# Mutating a minibinder against a DUF2147 domain

The binder covered a largely hydrophobic surface on a DUF2147 domain-containing protein from Hyphomicrobiales, formed by several β-strands and a loop carrying a tyrosine and two valines. All structures and binding effects described here were computed, and none were measured.

Target sequence: MSNLLRTIASVGVAALCGLAPVASYAATAQSLGTYQTTDRKMDFALALCGNSGKELCVTLAAARGDADTPQTHQFIGKYVVDHAKPSGKNTWKGSMTVQGYTMNGTLTLKPGVNFVMHGCAYVVVCNDFTLIPALQ

Starting binder, 71 residues in four helices: GRRERLIERLRRLARELGLPEDGSAEFLAERFADSTERQLDEYERFRAENGIESAREAAERFRAAREARRA

Backbone model:
């Protein structure tokens, strides 16, 4: 926190202002595409995130029809997976929470094919939550 | 009905495992009722057949056995 006119130059603001957008280059976030529920009523944006650029973040990007309940709508734009840790090629471990349902387990991306969360609640109740590529 | 019974089974399991309440029981009973009921039945049978008193031990052994079969 500094004060003194930093930088005047901090500017990136204007000066410096324009630089903040450039600095965002350094923290590369890479989109892995948008995937949908099999009924195509919910869209999820997948991206690599974190300082390493290798963690997985998944955002609820849209909900439609009877999937767009007040409970779901309030989470549009928010993470449903927050910085899941890499555990192999196109594979991460972490949790996913949608509408109060939390699964812990493994997230696997087959690019252009599907994105699958295999996870368990209450230790013993396991399901696959499968997303498919969004239509272009 | 079935939905309420499944929710109660899941909440009881959560209490036995020391897990916090969240919306998972309702979600599973609504969206994954058949799968949930089958897995709970399998778990309870496994626990009884192996004489496991600890819910935590039973749940972890059940999950491990299922994962070994899945691989």
């Amino acid at each position: 926190m500094s004060n003194l006119l930093r930088t005047i130059a901090s500017v990136g603001v204007a000066a410096l202002c324009g630089l903040a957008p450039v600095a965002s280059y350094a923290a590369t976030a890479q989109s892995l595409g948008t995937y949908q529920t099999t009924d195509r009523k919910m869209d999820f944006a997948l991206a690599l995130c974190g300082n390493s650029g290798k963690e997985l973040c998944v955002t609820l990007a849209a909900a439609r029809g009877d999937a767009d309940t007040p409970q779901t709508h309030q989470f549009i734009g928010k993470y449903v997976v927050d910085h899941a840790k890499p555990s192999g090629k196109n594979t991460w471990k972490g949790s996913m929470t949608v509408q109060g349902y939390t699964m812990n387990g493994t997230l696997t991306l087959k690019p252009g094919v599907n994105f699958v969360m295999h996870g368990c609640a209450y230790v013993v109740v396991c399901n696959d939550f499968t997303l498919i590529p969004a239509l272009q | 009905g079935r939905r309420e019974r499944l929710i109660e089974r899941l909440r009881r399991l959560a209490r036995e495992l020391g897990l916090p309440e969240d919306g998972s029981a309702e979600f599973l009973a609504e969206r994954f009722a058949d799968s949930t009921e089958r897995q709970l039945d399998e778990y309870e049978r496994f626990r009884a057949e192996n004489g496991i008193e600890s819910a935590r031990e039973a749940a972890e052994r059940f999950r491990a056995a299922r994962e070994a079969r899945r691989a």

Below, residues numbered up to 71 belong to the binder, and those from 98 onward to the target. Each trial was made on, and compared with, the reference: the best design up to that point.

## Trial 1: F27E, L28F, A59T

In helix 2, Phe27 lay against the target's Tyr101, and Leu28 against Tyr101, Tyr122 and Val125. Ala59, in helix 4, touched Val123. The triple mutant ranked far lower and was dropped. It could not be placed reliably on the target. Added charge or bulk at hydrophobic contacts may have been responsible, but the effects could not be separated.

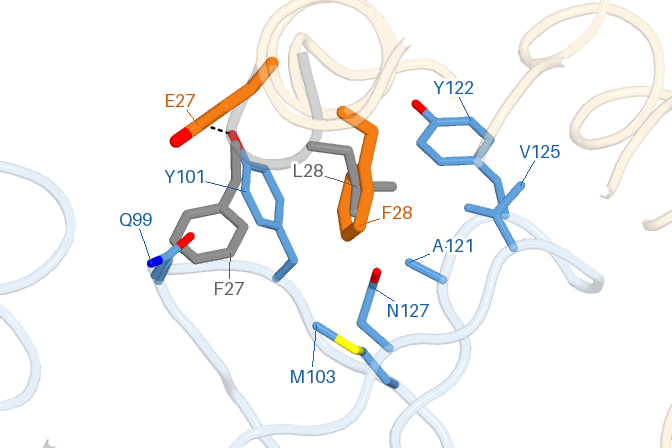
L28F and F27E near the target's Tyr101, Tyr122 and Val125, with old side chains gray, new ones orange and target residues blue. The close-ups each come from a single predicted structure, whose polar contacts are dashed; the text follows the consensus of the predictions, so the two can differ.

## Trial 2: L13W, T36V, Q39Y

Leu13, in helix 1, touched Tyr122. In helix 3, Thr36 and Gln39 met Val125, and Gln39 also touched Cys126 and hydrogen-bonded to its backbone. Predicted binding was far weaker, so the reference stayed. No dependable binding mode emerged; crowding or loss of the glutamine's hydrogen bond were possible causes.

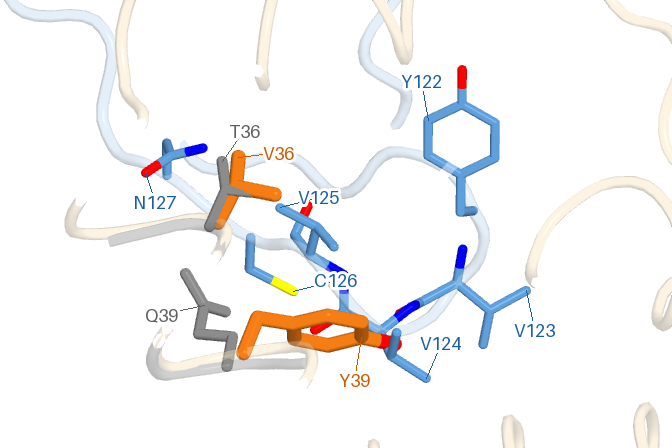
Q39Y and T36V, overlaid on the earlier design's pose, beside target residues Tyr122 to Asn127.

## Trial 3: S24M

Ser24, in helix 2, touched Tyr101 and Tyr122 and hydrogen-bonded to the backbones of Gly100 and Thr102. This mutation was predicted to strengthen binding and entered the reference. Met24 kept both tyrosines and reached Met103 and Ala121, while Phe27 gained Gln99 and Met103. The wider hydrophobic contact apparently outweighed the loss of hydrogen bonds from positions 23 and 24.

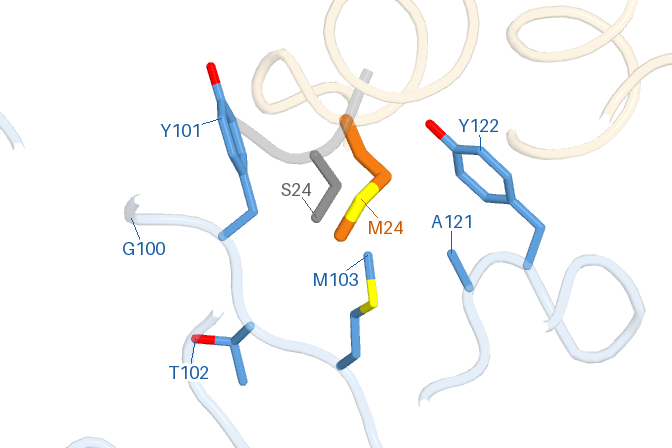
S24M with the target's Gly100, Tyr101, Met103, Ala121 and Tyr122.

## Trial 4: F27R

Phe27 now rested on Gln99, Tyr101 and Met103. With arginine there, predicted affinity was much lower, and phenylalanine was retained. Arg27 touched only Tyr101, and Met24 lost Met103. A flexible, charged side chain probably covered this mostly nonpolar patch less well than a ring.

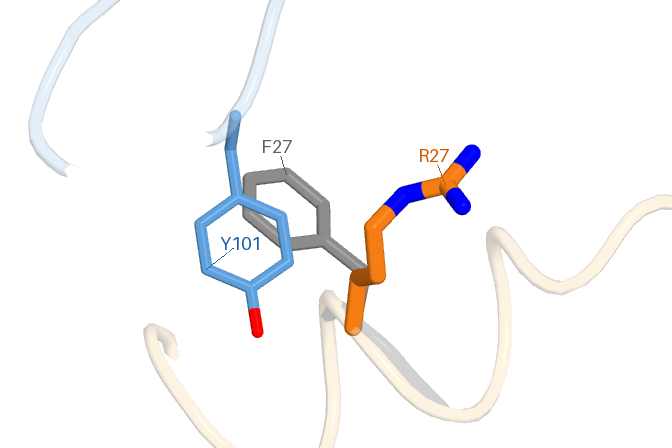
F27R beside the target's Tyr101, with the old binder overlaid on the new pose.

## Trial 5: L40V

Leu40, in helix 3, sat against Val125. The variant ranked about level with the reference and was not adopted. The shorter valine only grazed Val125, suggesting that this contact contributed little.

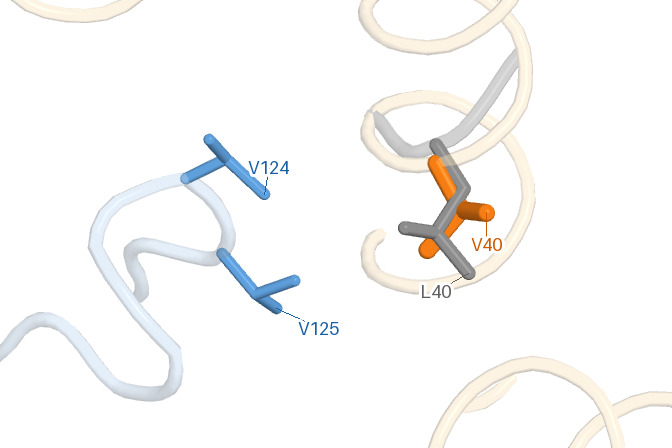
L40V near the target's Val124 and Val125.

## Trial 6: L13P

Leu13 leaned on Tyr122 from helix 1. Proline was expected to hurt binding and was rejected. Pro13 made no lasting target contact, and although Ala25 gained packing on Tyr122, Leu17 lost Tyr122, Phe27 lost Met103 and Leu40 lost Val125. Proline lacks the backbone NH that a helix needs, so a distortion may have spread through the interface.

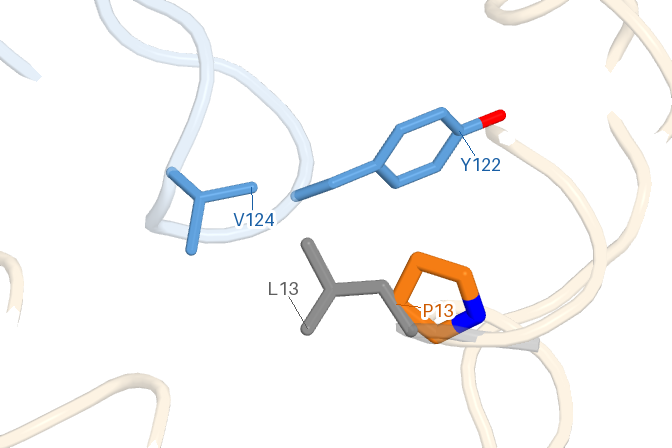
L13P near the target's Tyr122 and Val124.

## Trial 7: L19K

Leu19, in the loop after helix 1, also touched Tyr122. Predicted binding was essentially unchanged, and leucine stayed. Lys19 kept the contact, plausibly using its methylene groups while leaving its charge in solvent.

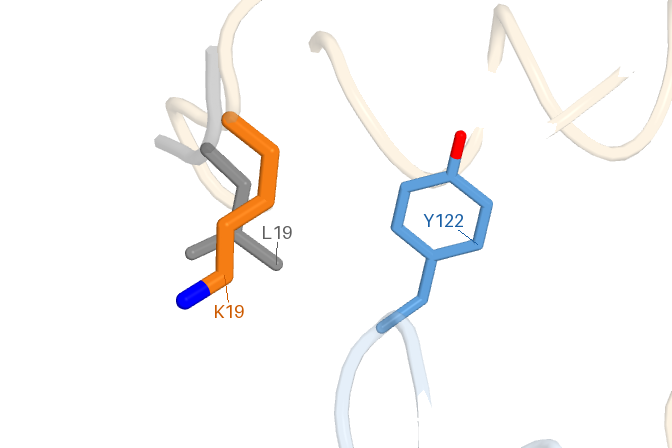
L19K beside the target's Tyr122.

## Trial 8: L40P

This trial returned to Leu40 and its contact with Val125. The mutant ranked far lower and was discarded. The prediction gave no trustworthy pose. Since valine had been tolerated with little contact, disruption of helix 3 was a likelier cause than lost packing.

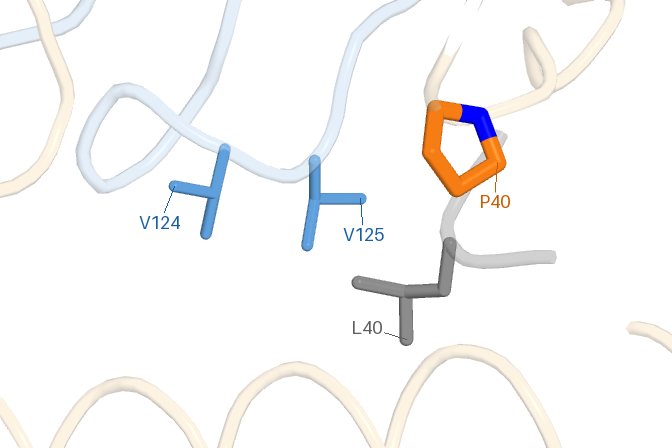
L40P with the target's Val124 and Val125.

## Trial 9: E21T, F27W, S35N

Glu21, in a loop, had no persistent target contact. Phe27 touched Gln99, Tyr101 and Met103, and Ser35, in helix 3, hydrogen-bonded to Asn127. Predicted affinity was higher, and all three mutations were carried forward.

Trp27 extended the ring's contacts to Val98 and Phe129, though Met24 lost Met103. Asn35 kept the bond to Asn127 and added one to the Cys126 backbone, while Thr21 stayed clear of the target. Either the larger ring or the longer polar side chain could have helped, but neither was tested alone.

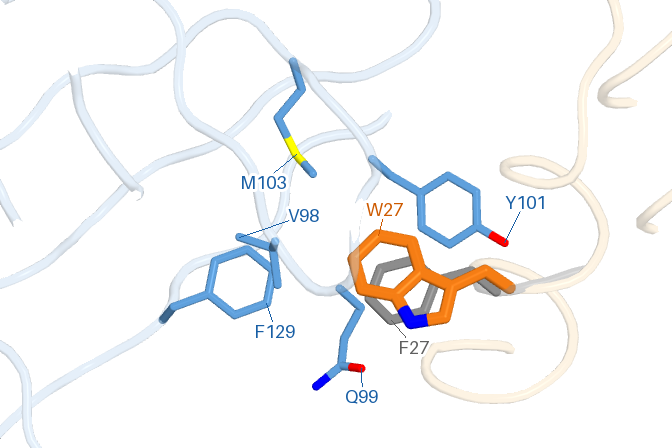
F27W among the target's Val98, Gln99, Tyr101, Met103 and Phe129.

## Trial 10: R63H

Arg63, in helix 4, lay against Val123. The histidine variant ranked higher and became the reference. His63 touched Cys120 and Val123 and hydrogen-bonded to the Val123 backbone, so a compact polar ring seemed to suit both the side chains and the exposed backbone there. Elsewhere, Arg66 gained packing on Cys126, Glu67 bonded to His118, and Trp27 traded packing on Gln99 for a hydrogen bond.

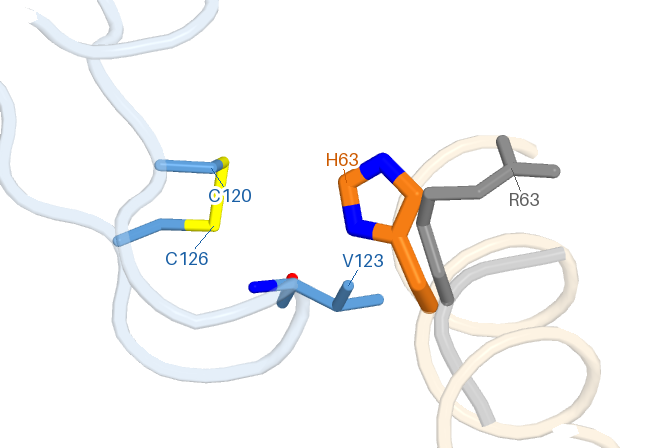
R63H with the target's Cys120, Val123 and Cys126.

## Trial 11: L10I

Leu10, in helix 1, contacted Tyr122. Isoleucine left predicted affinity about the same and was not kept. The similarly sized Ile10 preserved that contact. Ala25 lost its hydrogen bond to Tyr122, and Arg66 its bond to Val123 and packing on Cys126, at no evident cost.

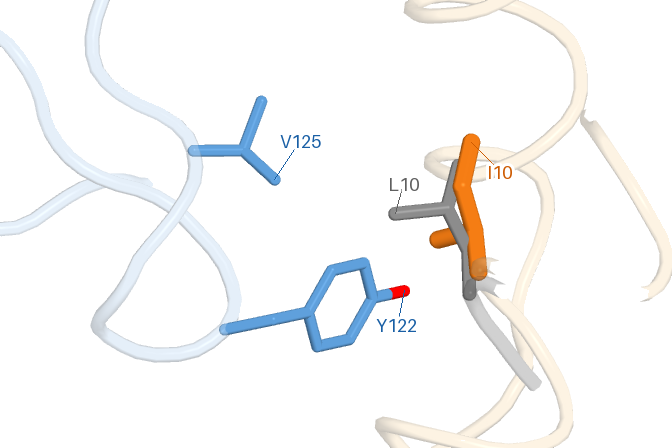
L10I near the target's Tyr122 and Val125.

## Trial 12: A25I

Ala25, in helix 2, hydrogen-bonded to Tyr122 through its backbone. The mutation was expected neither to help nor to hurt, and alanine remained. Ile25 packed against Tyr122 instead, while Leu10 lost that ring and Trp27 gained packing on Gln99 and Phe129. The gains and losses may have cancelled.

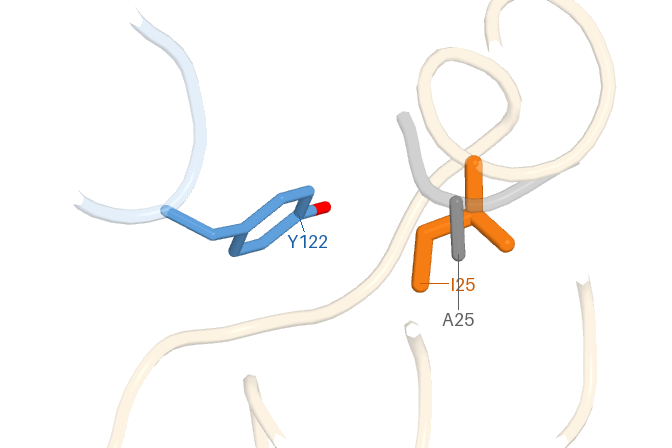
A25I beside the target's Tyr122.

## Trial 13: F62Y

Phe62, in helix 4, rested on Val124. The ranking scarcely moved, leaving the reference in place. Tyr62 made the same contact, and its hydroxyl found no target partner.

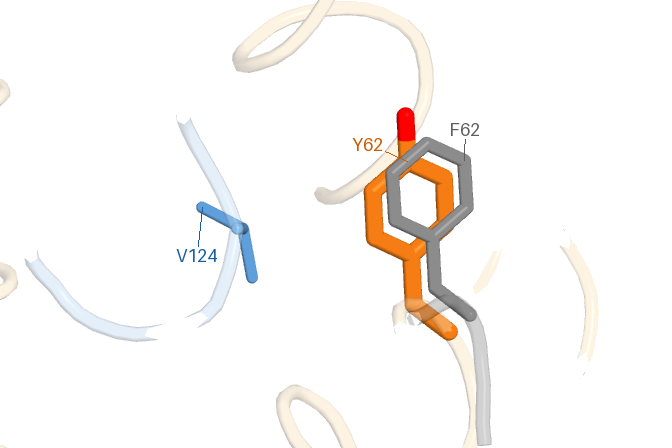
F62Y beside the target's Val124.

## Trial 14: L17F, N35H, E67Q

Leu17, in helix 1, touched Val123. Asn35 hydrogen-bonded to Asn127 and the Cys126 backbone, and Glu67 to His118. Together the mutations were predicted to weaken binding greatly, and none was kept.

Phe17 still met Val123, but His35 only brushed Asn127 and Gln67 lost hold of the target. Leu28 also lost Val125, and Phe32 lost Asn127. The missing hydrogen bonds were a plausible cause, though crowding by Phe17 could not be excluded.

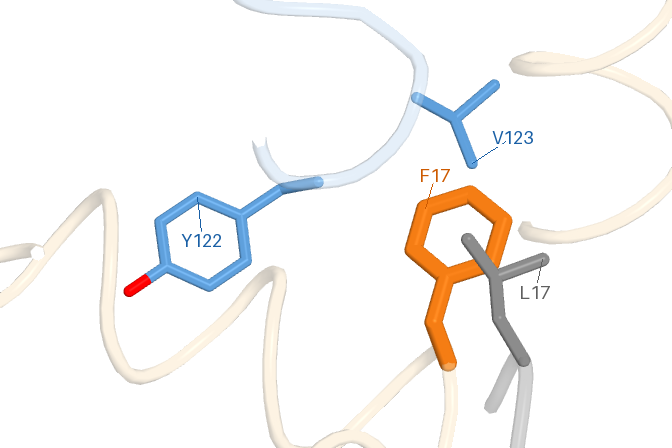
L17F near the target's Tyr122 and Val123.

## Trial 15: L13F

Leu13 still touched Tyr122. With phenylalanine, predicted binding was comparable, so the reference stood. Phe13 reached Val124 as well, but Leu17 lost Val123 and Arg66 lost some of its contacts, perhaps offsetting the gain.

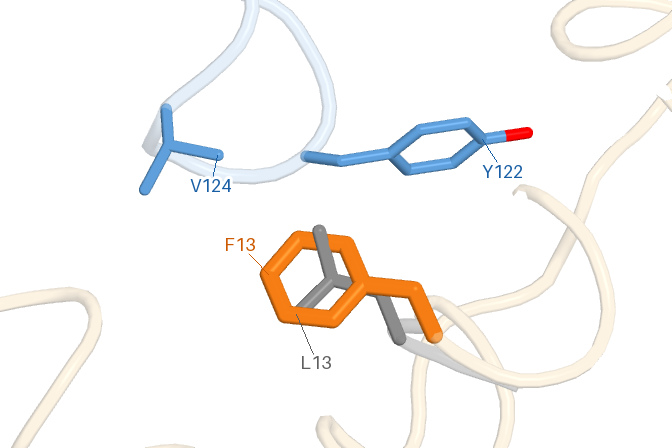
L13F with the target's Tyr122 and Val124.

## Trial 16: M24W, L28V, R66W

Met24 touched Tyr101, Ala121 and Tyr122, and Leu28 touched Tyr122 and Val125. Arg66, in helix 4, lay along Val124 and Cys126 and hydrogen-bonded to the backbones of Val123 and Val124. This combination ranked far lower and was set aside.

Trp24 reached Val98 and Met103 and bonded to the Tyr101 backbone, but Trp27 lost Val98, Tyr101 and its bond to Gln99, suggesting that the two large rings competed. Val28 made only glancing contacts, and Trp66 kept only Cys126, without hydrogen bonds. Any of these changes could have contributed.

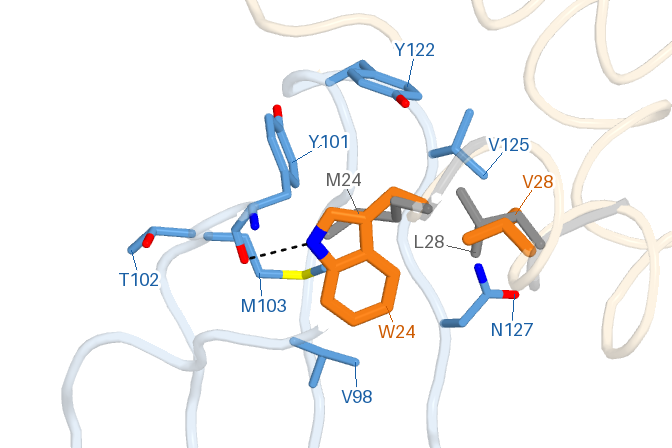
M24W and L28V near the target's Tyr101, Met103, Tyr122 and Val125, with the old binder overlaid on the new pose.

## Trial 17: F32L, T36K, H63D

Phe32, in the loop before helix 3, touched Asn127 and Phe129, and Thr36 touched Val125. His63 met Cys120 and Val123 and bonded to the Val123 backbone. Predicted affinity was far lower, and the reference was retained.

Leu32 fell out of contact, and Asp63 kept only its packing on Val123. Lys36 stayed on Val125 and bonded to Asn127, possibly displacing Asn35, which lost its hydrogen bonds. No single mutation could be blamed.

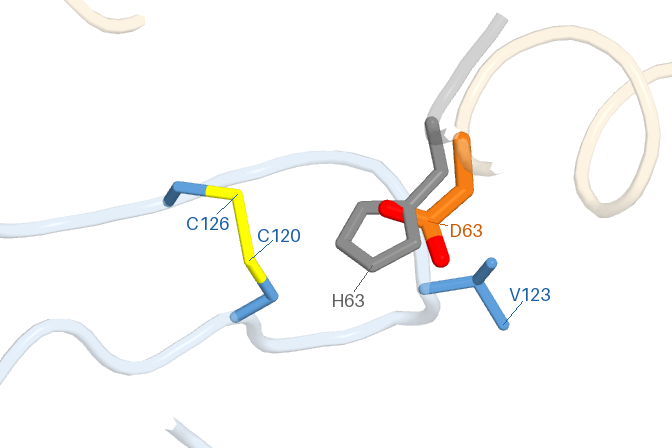
H63D with the target's Cys120, Val123 and Cys126.

## The final design

The best design came from trial 10 and carried E21T, S24M, F27W, S35N and R63H. It ranked far higher than the start, and its interface was predicted with confidence.

Final sequence: GRRERLIERLRRLARELGLPTDGMAEWLAERFADNTERQLDEYERFRAENGIESAREAAERFHAAREARRA

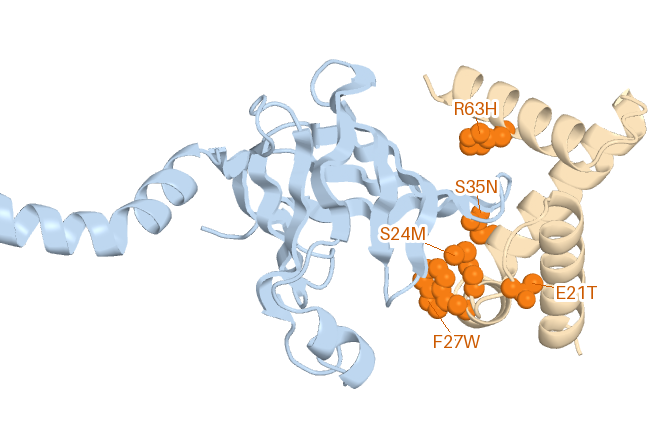
The final complex, with the target pale blue, the binder pale orange and side chains that differ from the start as orange spheres.

## What the predictions favor against this target

The predictions favored hydrophobic cover around the target's Tyr122 to Val125. Binder residues Leu10, Leu13, Ala14, Leu19, Met24 and Leu28 surrounded Tyr122, while Leu17, Tyr43, Ala59, Phe62, Thr36 and Leu40 helped cover the valines. Several of these positions tolerated substitutions, but none of those improved the ranking.

The patch around the target's Tyr101 and Met103 suited methionine at binder position 24 and an aromatic ring at 27. Methionine was supported by a single mutation, and tryptophan only as part of a combination.

Polar side chains were favored where they could reach the target's backbone: His63 at Val123, Arg66 at Val123 and Val124, and Asn35 and Gln39 at Cys126. Only His63 was tested alone. Bonds from Arg31 to Gln99, Asn35 to Asn127 and Glu67 to His118 lined the edges.

The predictions argued against proline at helical positions 13 and 40 and against charge at 27. Less certainly, because the evidence came from combined mutations, they disfavored a bulky ring at 24 beside Trp27, resizing Leu28, shrinking Phe32 and giving up the hydrogen bonds to the target's backbone between Val123 and Cys126.